How can a small helical protein grip a surface where greasy side chains, exposed backbone and charged groups lie side by side? Nonpolar patches need covering, while polar groups that give up their water need new partners. That is the problem posed by this site on a bacterial acyl-CoA thioesterase, shown here as a sequence that may be just one domain.

Target: MIKVSDSYTEMTELVLPNDTNSLGNLLGGKLMFWIDICAAISAMRVTKIVCVTAGVDDLIFLAPIRLGDAVKLKAIVNRTFNSSLEVGVDVYAENMSTGEIRHSNSAYLTFVCVDKQGKPIPVPEVSPISPDEKRKFDGALHRREERLRKKEILQRQSS

Starting minibinder, 76 residues: SEEDEFKETYEKMKKAAEKFLEKLKKGGNPYEPYIEVRSLFRDFVKNGVDETDELFKKILKLFLEVAELFEPYVER

Co-folded model of the target and the binder:
Amino acid sequence: MIKVSDSYTEMTELVLPNDTNSLGNLLGGKLMFWIDICAAISAMRVTKIVCVTAGVDDLIFLAPIRLGDAVKLKAIVNRTFNSSLEVGVDVYAENMSTGEIRHSNSAYLTFVCVDKQGKPIPVPEVSPISPDEKRKFDGALHRREERLRKKEILQRQSS
Amino acid sequence: SEEDEFKETYEKMKKAAEKFLEKLKKGGNPYEPYIEVRSLFRDFVKNGVDETDELFKKILKLFLEVAELFEPYVER
């Protein structure tokens, strides 16, 4: 049995001048790159194979992250499906001068597991234990259902 | 220049997305063009583009549109 907690992944990055724009704020592309890496590692802890990013939902930029902040990314697999899984990522910024910590971003990433020819590879099931894990597990299904509903609408419009 | 390289990456990404859509519409295997789109997106964001940049917004939108079509292809 694989618990969702077995996928927990944490990365810490220090925001350096080359990571920022002219206002001293962390570049959004750099943050997205870190999010994708952290989430991919979390997914691999469940799948034991490299998976491909196939979606980002609810990417929210809540507050700017500044030069000199320590950025902590926390990823966990919320739920697996047949050949895909959802990883939730939360991003925190610590002001190293004051110790203040802010929740700066969150996102949900979808990964698909395929072989070298693009053929689906089954992923193992995961079990949520805590109430928070169970809420995220149920939320992942709802988000997947919403994606499928949107794609059904788009297919009807494109025909 | 670096900005010219980013614009070239975006143009390559558009071409790969067109190949993806063509394969998908014809019932073919869109995997290789999807991976090309994904790889180009990753290369672009790795260099730390500002999220207020119009080019970043276009690249992100293009990737997400392609990805939304790839997930159900795999889950079939």

All the complexes here are computer models, and every binding outcome is a prediction drawn from them, not a measurement.

The binder meets the target mainly through its second and third helices and the loop between them. Each trial alters the running best, which is initially the starting design. Changes are always made in the binder.

What follows from changing glutamate 75 to alanine? At the end of the third helix, this glutamate hydrogen-bonds to the target's Ser83 and Ser84 and forms a salt bridge with Arg144.

Predicted affinity decreases sharply. The model finds no reliable placement for the variant, so its contacts cannot be read. A methyl group can neither accept hydrogen bonds nor pair with arginine, which probably explains the loss.

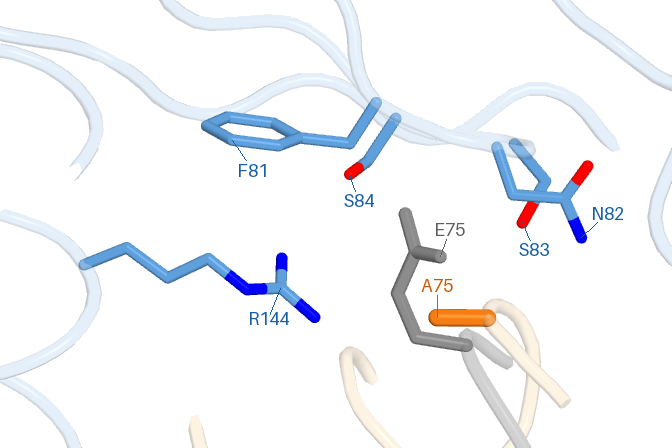
Glutamate 75 to alanine near the target's Ser83, Ser84 and Arg144, with the old side chain gray, the new one orange and target residues blue. The close-ups each come from a single predicted structure, whose polar contacts are dashed; the discussion ignores those that don't recur across predictions.

How does the binder respond to lysine 46 to threonine together with leucine 64 to proline? Lys46, in the second helix, rests on the target's Phe33 and makes a backbone hydrogen bond to Lys30. Leu64, in the third, lies against the target's Val56.

The pair is predicted to impair binding severely, and the complex becomes uncertain. Proline tends to break helices, and threonine has less reach toward Phe33, so either could be responsible.

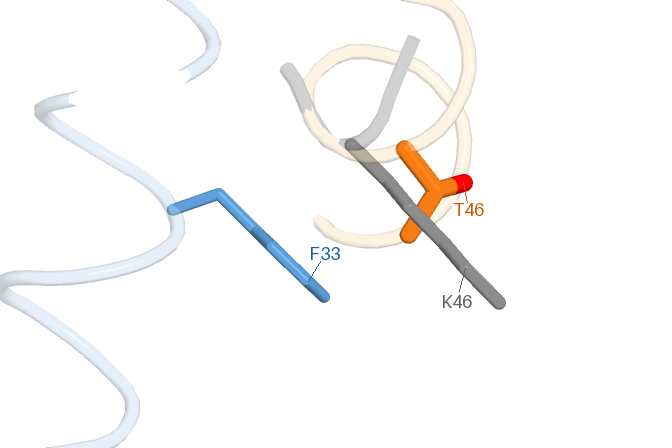
Lysine 46 to threonine beside the target's Phe33, overlaid on the running best's pose.

Does it matter if the charge stays the same, as in glutamate 71 to aspartate? This third-helix residue touches the target's Thr110 and forms a salt bridge with Arg147.

By the model, the variant is far less likely to bind. No dependable arrangement emerges. Aspartate is one carbon shorter and less suited to helices, which suggests that reach or helix stability matters here and that negative charge alone is insufficient.

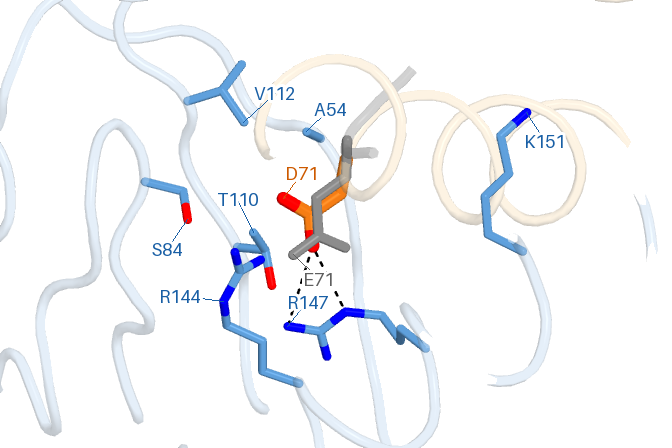
Glutamate 71 to aspartate among the target's Thr110, Val112 and Arg147.

What about tyrosine 34 to threonine with glutamate 51 to valine? From the second helix, Tyr34 covers the target's Val52 and hydrogen-bonds to the backbone of Thr53. Glu51, in the connecting loop, lies against the target's Gly28 and bonds to its backbone.

Computed binding goes down steeply, leaving no trustworthy complex. Threonine probably cannot span the distance tyrosine does, and a valine side chain cannot hydrogen-bond. Their separate effects are unknown.

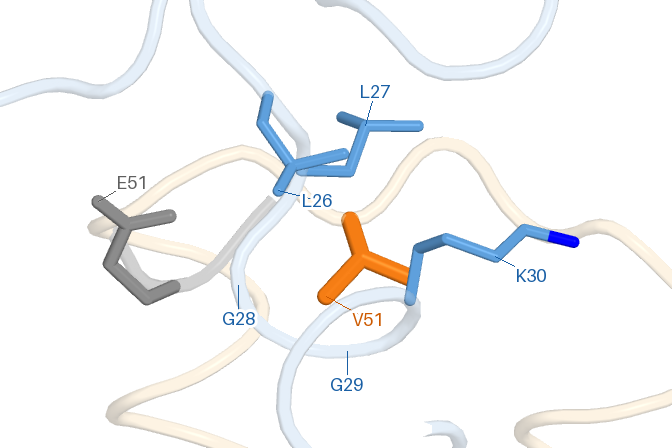
Glutamate 51 to valine near the target's Leu27, Gly28 and Gly29, overlaid on the running best's pose.

Suppose the change is glutamate 75 to lysine: what then? The original side chain pairs with the target's Arg144 and bonds to Ser83 and Ser84.

The result is a large decrease in predicted affinity, with no settled binding position. Lysine is long and polar, but it donates hydrogen bonds and would bring positive charge toward Arg144. Taken with the alanine result, this suggests that the site prefers an acidic acceptor.

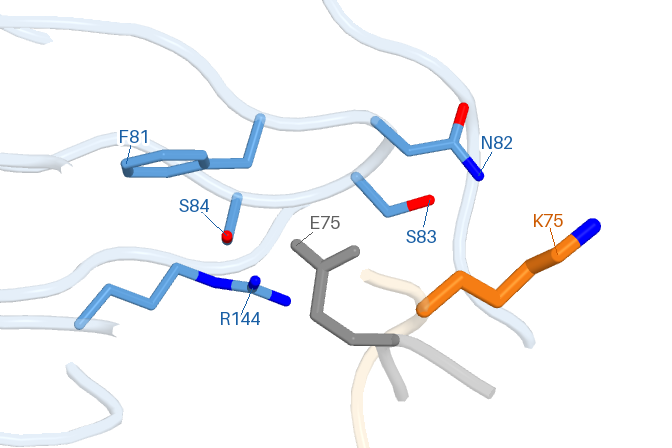
Glutamate 75 to lysine beside the target's Ser83, Ser84 and Arg144.

Where do glycine 48 to serine and phenylalanine 70 to glutamine lead? The loop glycine only grazes the target's Leu27, Gly29 and Lys30, while Phe70, in the third helix, sits on Val112.

This design is much less likely to bind, according to a model that cannot place it with confidence. Glutamine would put a polar amide against a greasy valine, and serine may restrict the loop's shape. The trial does not separate these possibilities.

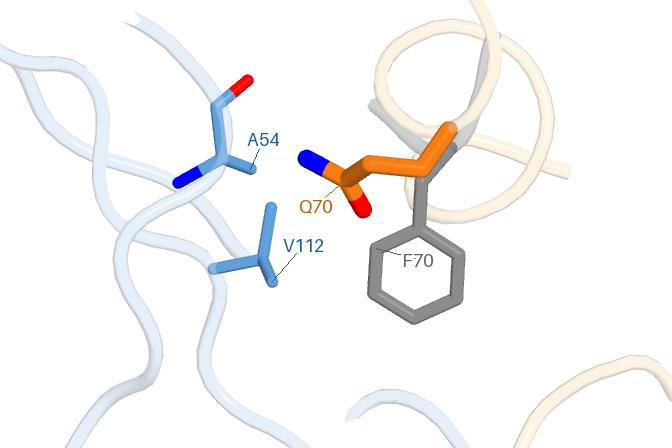
Phenylalanine 70 to glutamine near the target's Ala54 and Val112, overlaid on the running best's pose.

What is the effect of phenylalanine 63 to valine? This third-helix ring makes only glancing contact with the target's Thr53.

The change is predicted to impair binding greatly, and no clear complex forms in the model. So light a contact does not explain the loss. The ring may support the binder's own helices, a job that a smaller, branched side chain could do poorly.

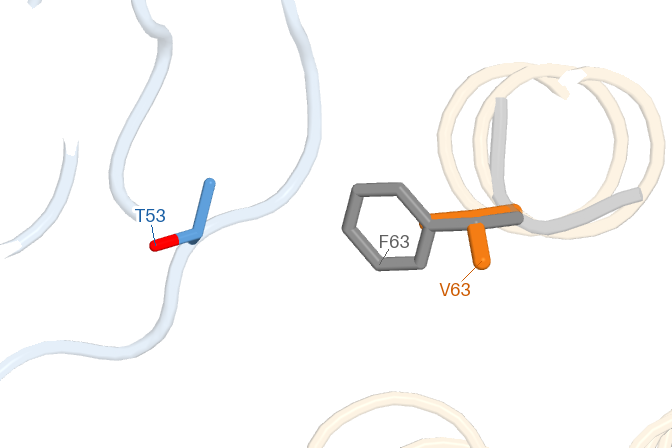
Phenylalanine 63 to valine beside the target's Thr53, overlaid on the running best's pose.

And if phenylalanine 63 to valine is combined with tyrosine 73 to tryptophan? Phe63 brushes the target's Thr53, and Tyr73, farther along the same helix, brushes Gly118.

Computed binding goes down against the running best, though less than with valine alone. Trp73 settles on Gly118, while Val63 holds no lasting target contact. The binder's Phe56 gains the target's Met32, but its Arg38 lets go of Val52 and Thr53, and its Glu75 loses the Ser83 backbone bond. The larger tryptophan ring may partly offset the cost of valine.

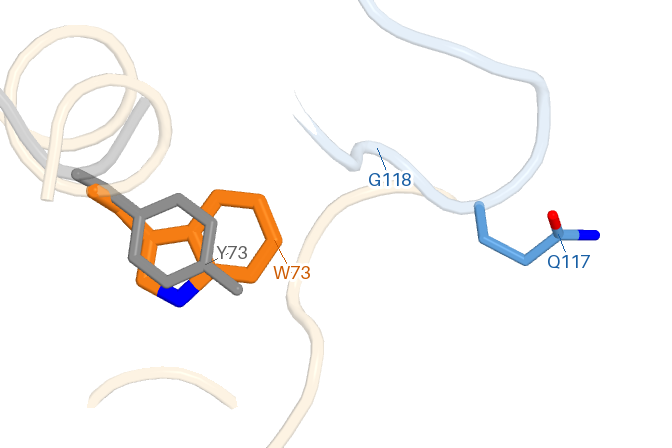
Tyrosine 73 to tryptophan near the target's Gln117 and Gly118.

How do valine 45 to histidine and aspartate 50 to histidine fare together? Val45, in the second helix, nestles against the target's Gly29 and Phe33. Asp50, in the loop, hydrogen-bonds to the target's Asn21 and touches Leu27.

Predicted affinity decreases markedly, and the binder's position is unresolved. A polar ring may crowd the space that valine fills, or replacing aspartate may disturb the loop. Neither change is tested alone.

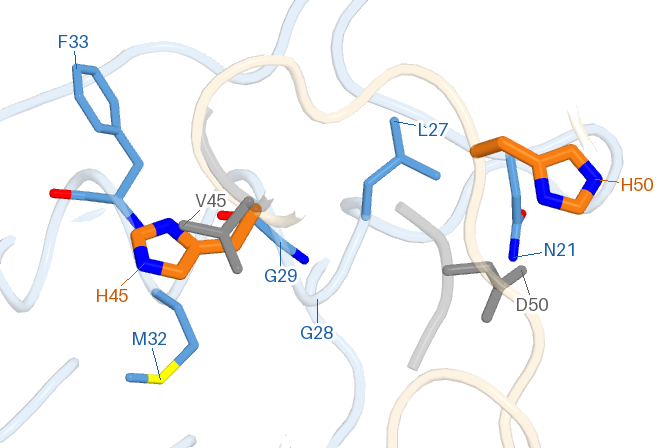
Valine 45 to histidine and aspartate 50 to histidine near the target's Asn21, Leu27, Gly29 and Phe33.

What does phenylalanine 70 to arginine do? The existing ring lies on the target's Val112, a nonpolar strand residue.

It makes the design far less likely to bind, by the model, which offers no convincing complex. Burying a charge against valine is probably costly. The earlier glutamine variant is consistent with a preference for a nonpolar side chain here, although it carries a second change.

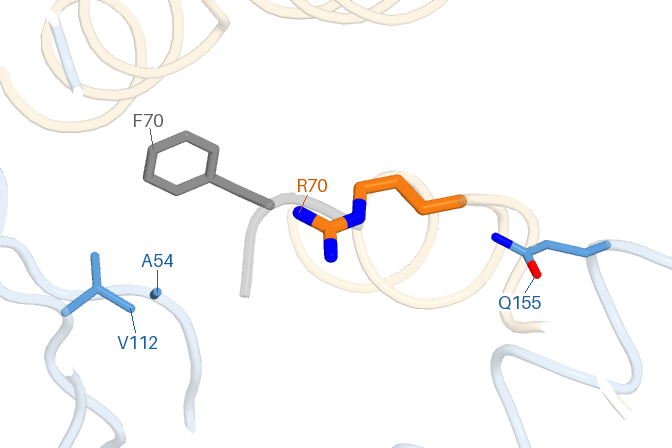
Phenylalanine 70 to arginine near the target's Ala54 and Val112, overlaid on the running best's pose.

What happens with glycine 48 to asparagine? The glycine sits in the connecting loop, just within reach of the target's Leu27, Gly29 and Lys30.

The change is predicted to impair binding. Asn48 does press against Gly29, but the binder's Val49 loses its backbone bond to that residue, and its Arg38 loses the Asp36 salt bridge and the Thr53 hydrogen bond. An added side chain may shift the loop enough to unsettle contacts elsewhere.

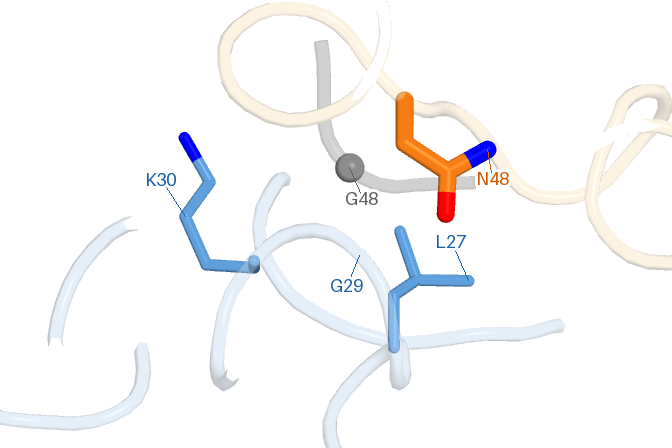
Glycine 48 to asparagine beside the target's Leu27, Gly29 and Lys30.

How does proline 72 to asparagine play out? The proline lies late in the third helix, against the target's Lys151.

Predicted affinity increases, and this variant becomes the running best. Asn72 only skims the target's Leu148. The binder's Phe56 picks up Met32, while its Tyr31 loses Lys116. These contacts do not clearly explain the gain. Removing proline restores a backbone hydrogen-bond donor, which may let the end of the helix sit more comfortably.

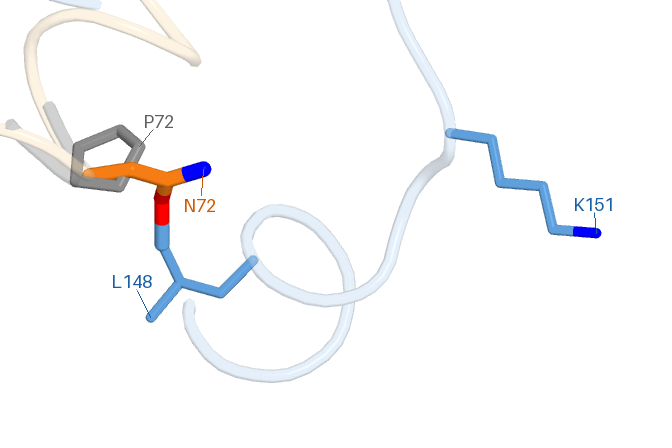
Proline 72 to asparagine near the target's Leu148 and Lys151.

With Asn72 in place, what comes of arginine 42 to aspartate? This second-helix arginine lies on the target's Phe33 and forms a salt bridge with Asp36.

Computed binding goes down. Asp42 sits close to the like-charged Asp36, so repulsion is the probable cause. The binder's Leu69 gains contact with Lys151, but its Arg38 leaves Val52 and its Lys46 loses the backbone bond to Lys30.

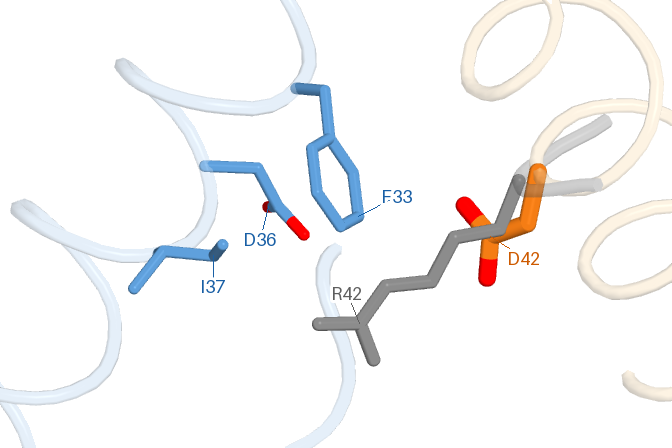
Arginine 42 to aspartate beside the target's Phe33 and Asp36.

What should be expected of phenylalanine 41 to leucine plus glutamate 75 to tyrosine? Phe41, in the second helix, covers the target's Met32. Glu75 now lies against the target's Asn82, Ser83, Ser84 and Arg144, hydrogen-bonding to the serines.

Together they are predicted to impair binding heavily, and the model cannot settle on a complex. Losing the carboxylate again fits the earlier results at position 75, but the smaller leucine may also contribute.

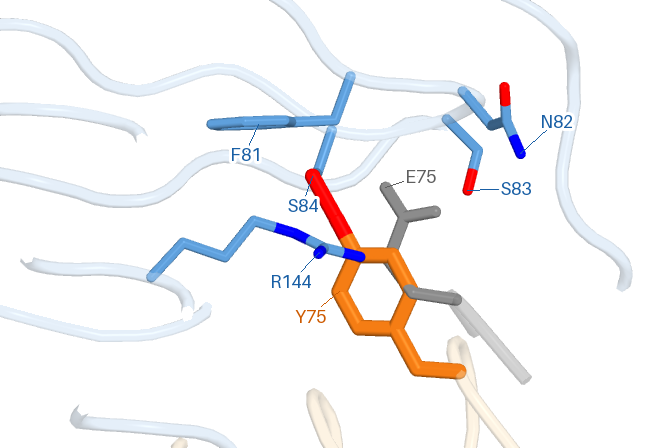
Glutamate 75 to tyrosine near the target's Asn82, Ser83, Ser84 and Arg144.

What of valine 49 to lysine paired with glutamate 71 to phenylalanine? The loop valine makes backbone hydrogen bonds with the target's Gly28 and Gly29. Glu71 touches Thr110 and Val112 and keeps its salt bridge with Arg147.

This variant is more likely to bind, by the model, and takes over as the running best. Phe71 lies against Thr110, Val112, Arg147 and Leu148, while Lys49 rests on Leu27 without the former backbone bonds. The binder's Tyr31 regains Lys116 and its Val45 reaches Met32. In the loop, Asp50 releases the target's Asn21, and Glu51 moves from Gly28 to Asn21.

Broad nonpolar contact may outweigh the salt bridge at position 71, which would also fit the result for the short aspartate. The gain belongs to the pair, however, since neither change is isolated.

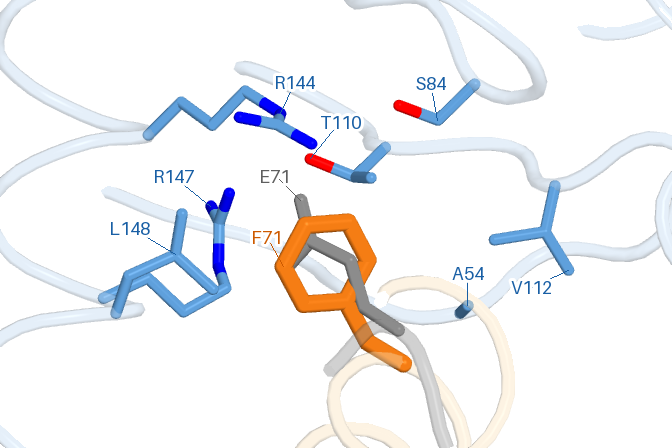
Glutamate 71 to phenylalanine among the target's Thr110, Val112, Arg147 and Leu148.

On this background, how do aspartate 4 to glutamate and tyrosine 73 to tryptophan compare? Asp4, in the first helix, has no lasting contact with the target, and Tyr73 lightly touches its Gly118.

Predicted affinity is essentially unchanged, so the running best stays. Glu4 likewise makes no lasting contact. Trp73 again lies on Gly118, but the binder's Phe71 loses Leu148, so a small gain and a small loss may cancel.

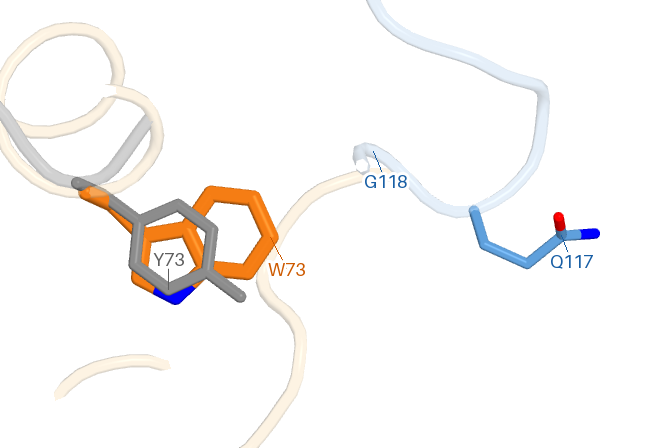
Tyrosine 73 to tryptophan beside the target's Gln117 and Gly118.

The best design overall carries proline 72 to asparagine, valine 49 to lysine and glutamate 71 to phenylalanine. Its predicted affinity is far higher than the starting design's, and its interface is modeled with confidence.

Final design: SEEDEFKETYEKMKKAAEKFLEKLKKGGNPYEPYIEVRSLFRDFVKNGKDETDELFKKILKLFLEVAELFFNYVER

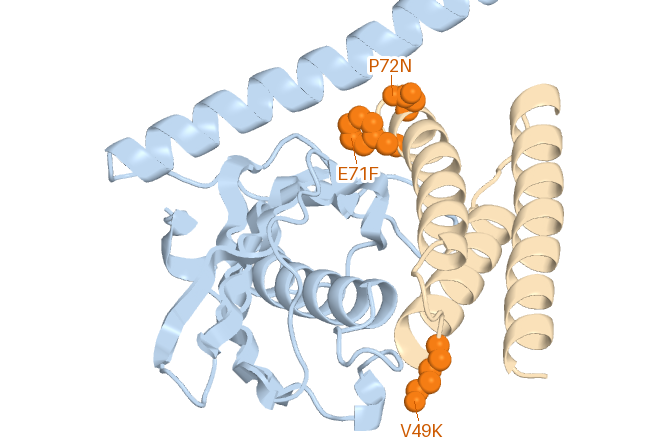
The whole final complex, with the target pale blue, the binder pale orange and side chains that differ from the start as orange spheres.

What, then, does this target want? The predictions favor broad nonpolar coverage with a well-placed acid at one end. On the binder's third helix, that means Phe70 on the target's Val112, a large side chain such as Phe71 reaching from Thr110 to Leu148, and Glu75 facing Ser83 and Arg144. They also favor keeping Phe63 and having asparagine rather than proline at 72.

On the second helix, Tyr34 covers the target's Val52, Phe41 covers Met32, and Val45 and Lys46 meet Phe33, though these positions are tested only in pairs. The favored loop keeps Gly48 and accommodates Lys49 against the target's Leu27. The predictions argue against replacing Glu75, shortening position 71 to aspartate, putting a charge at 70, or placing an acid at 42 beside the target's Asp36.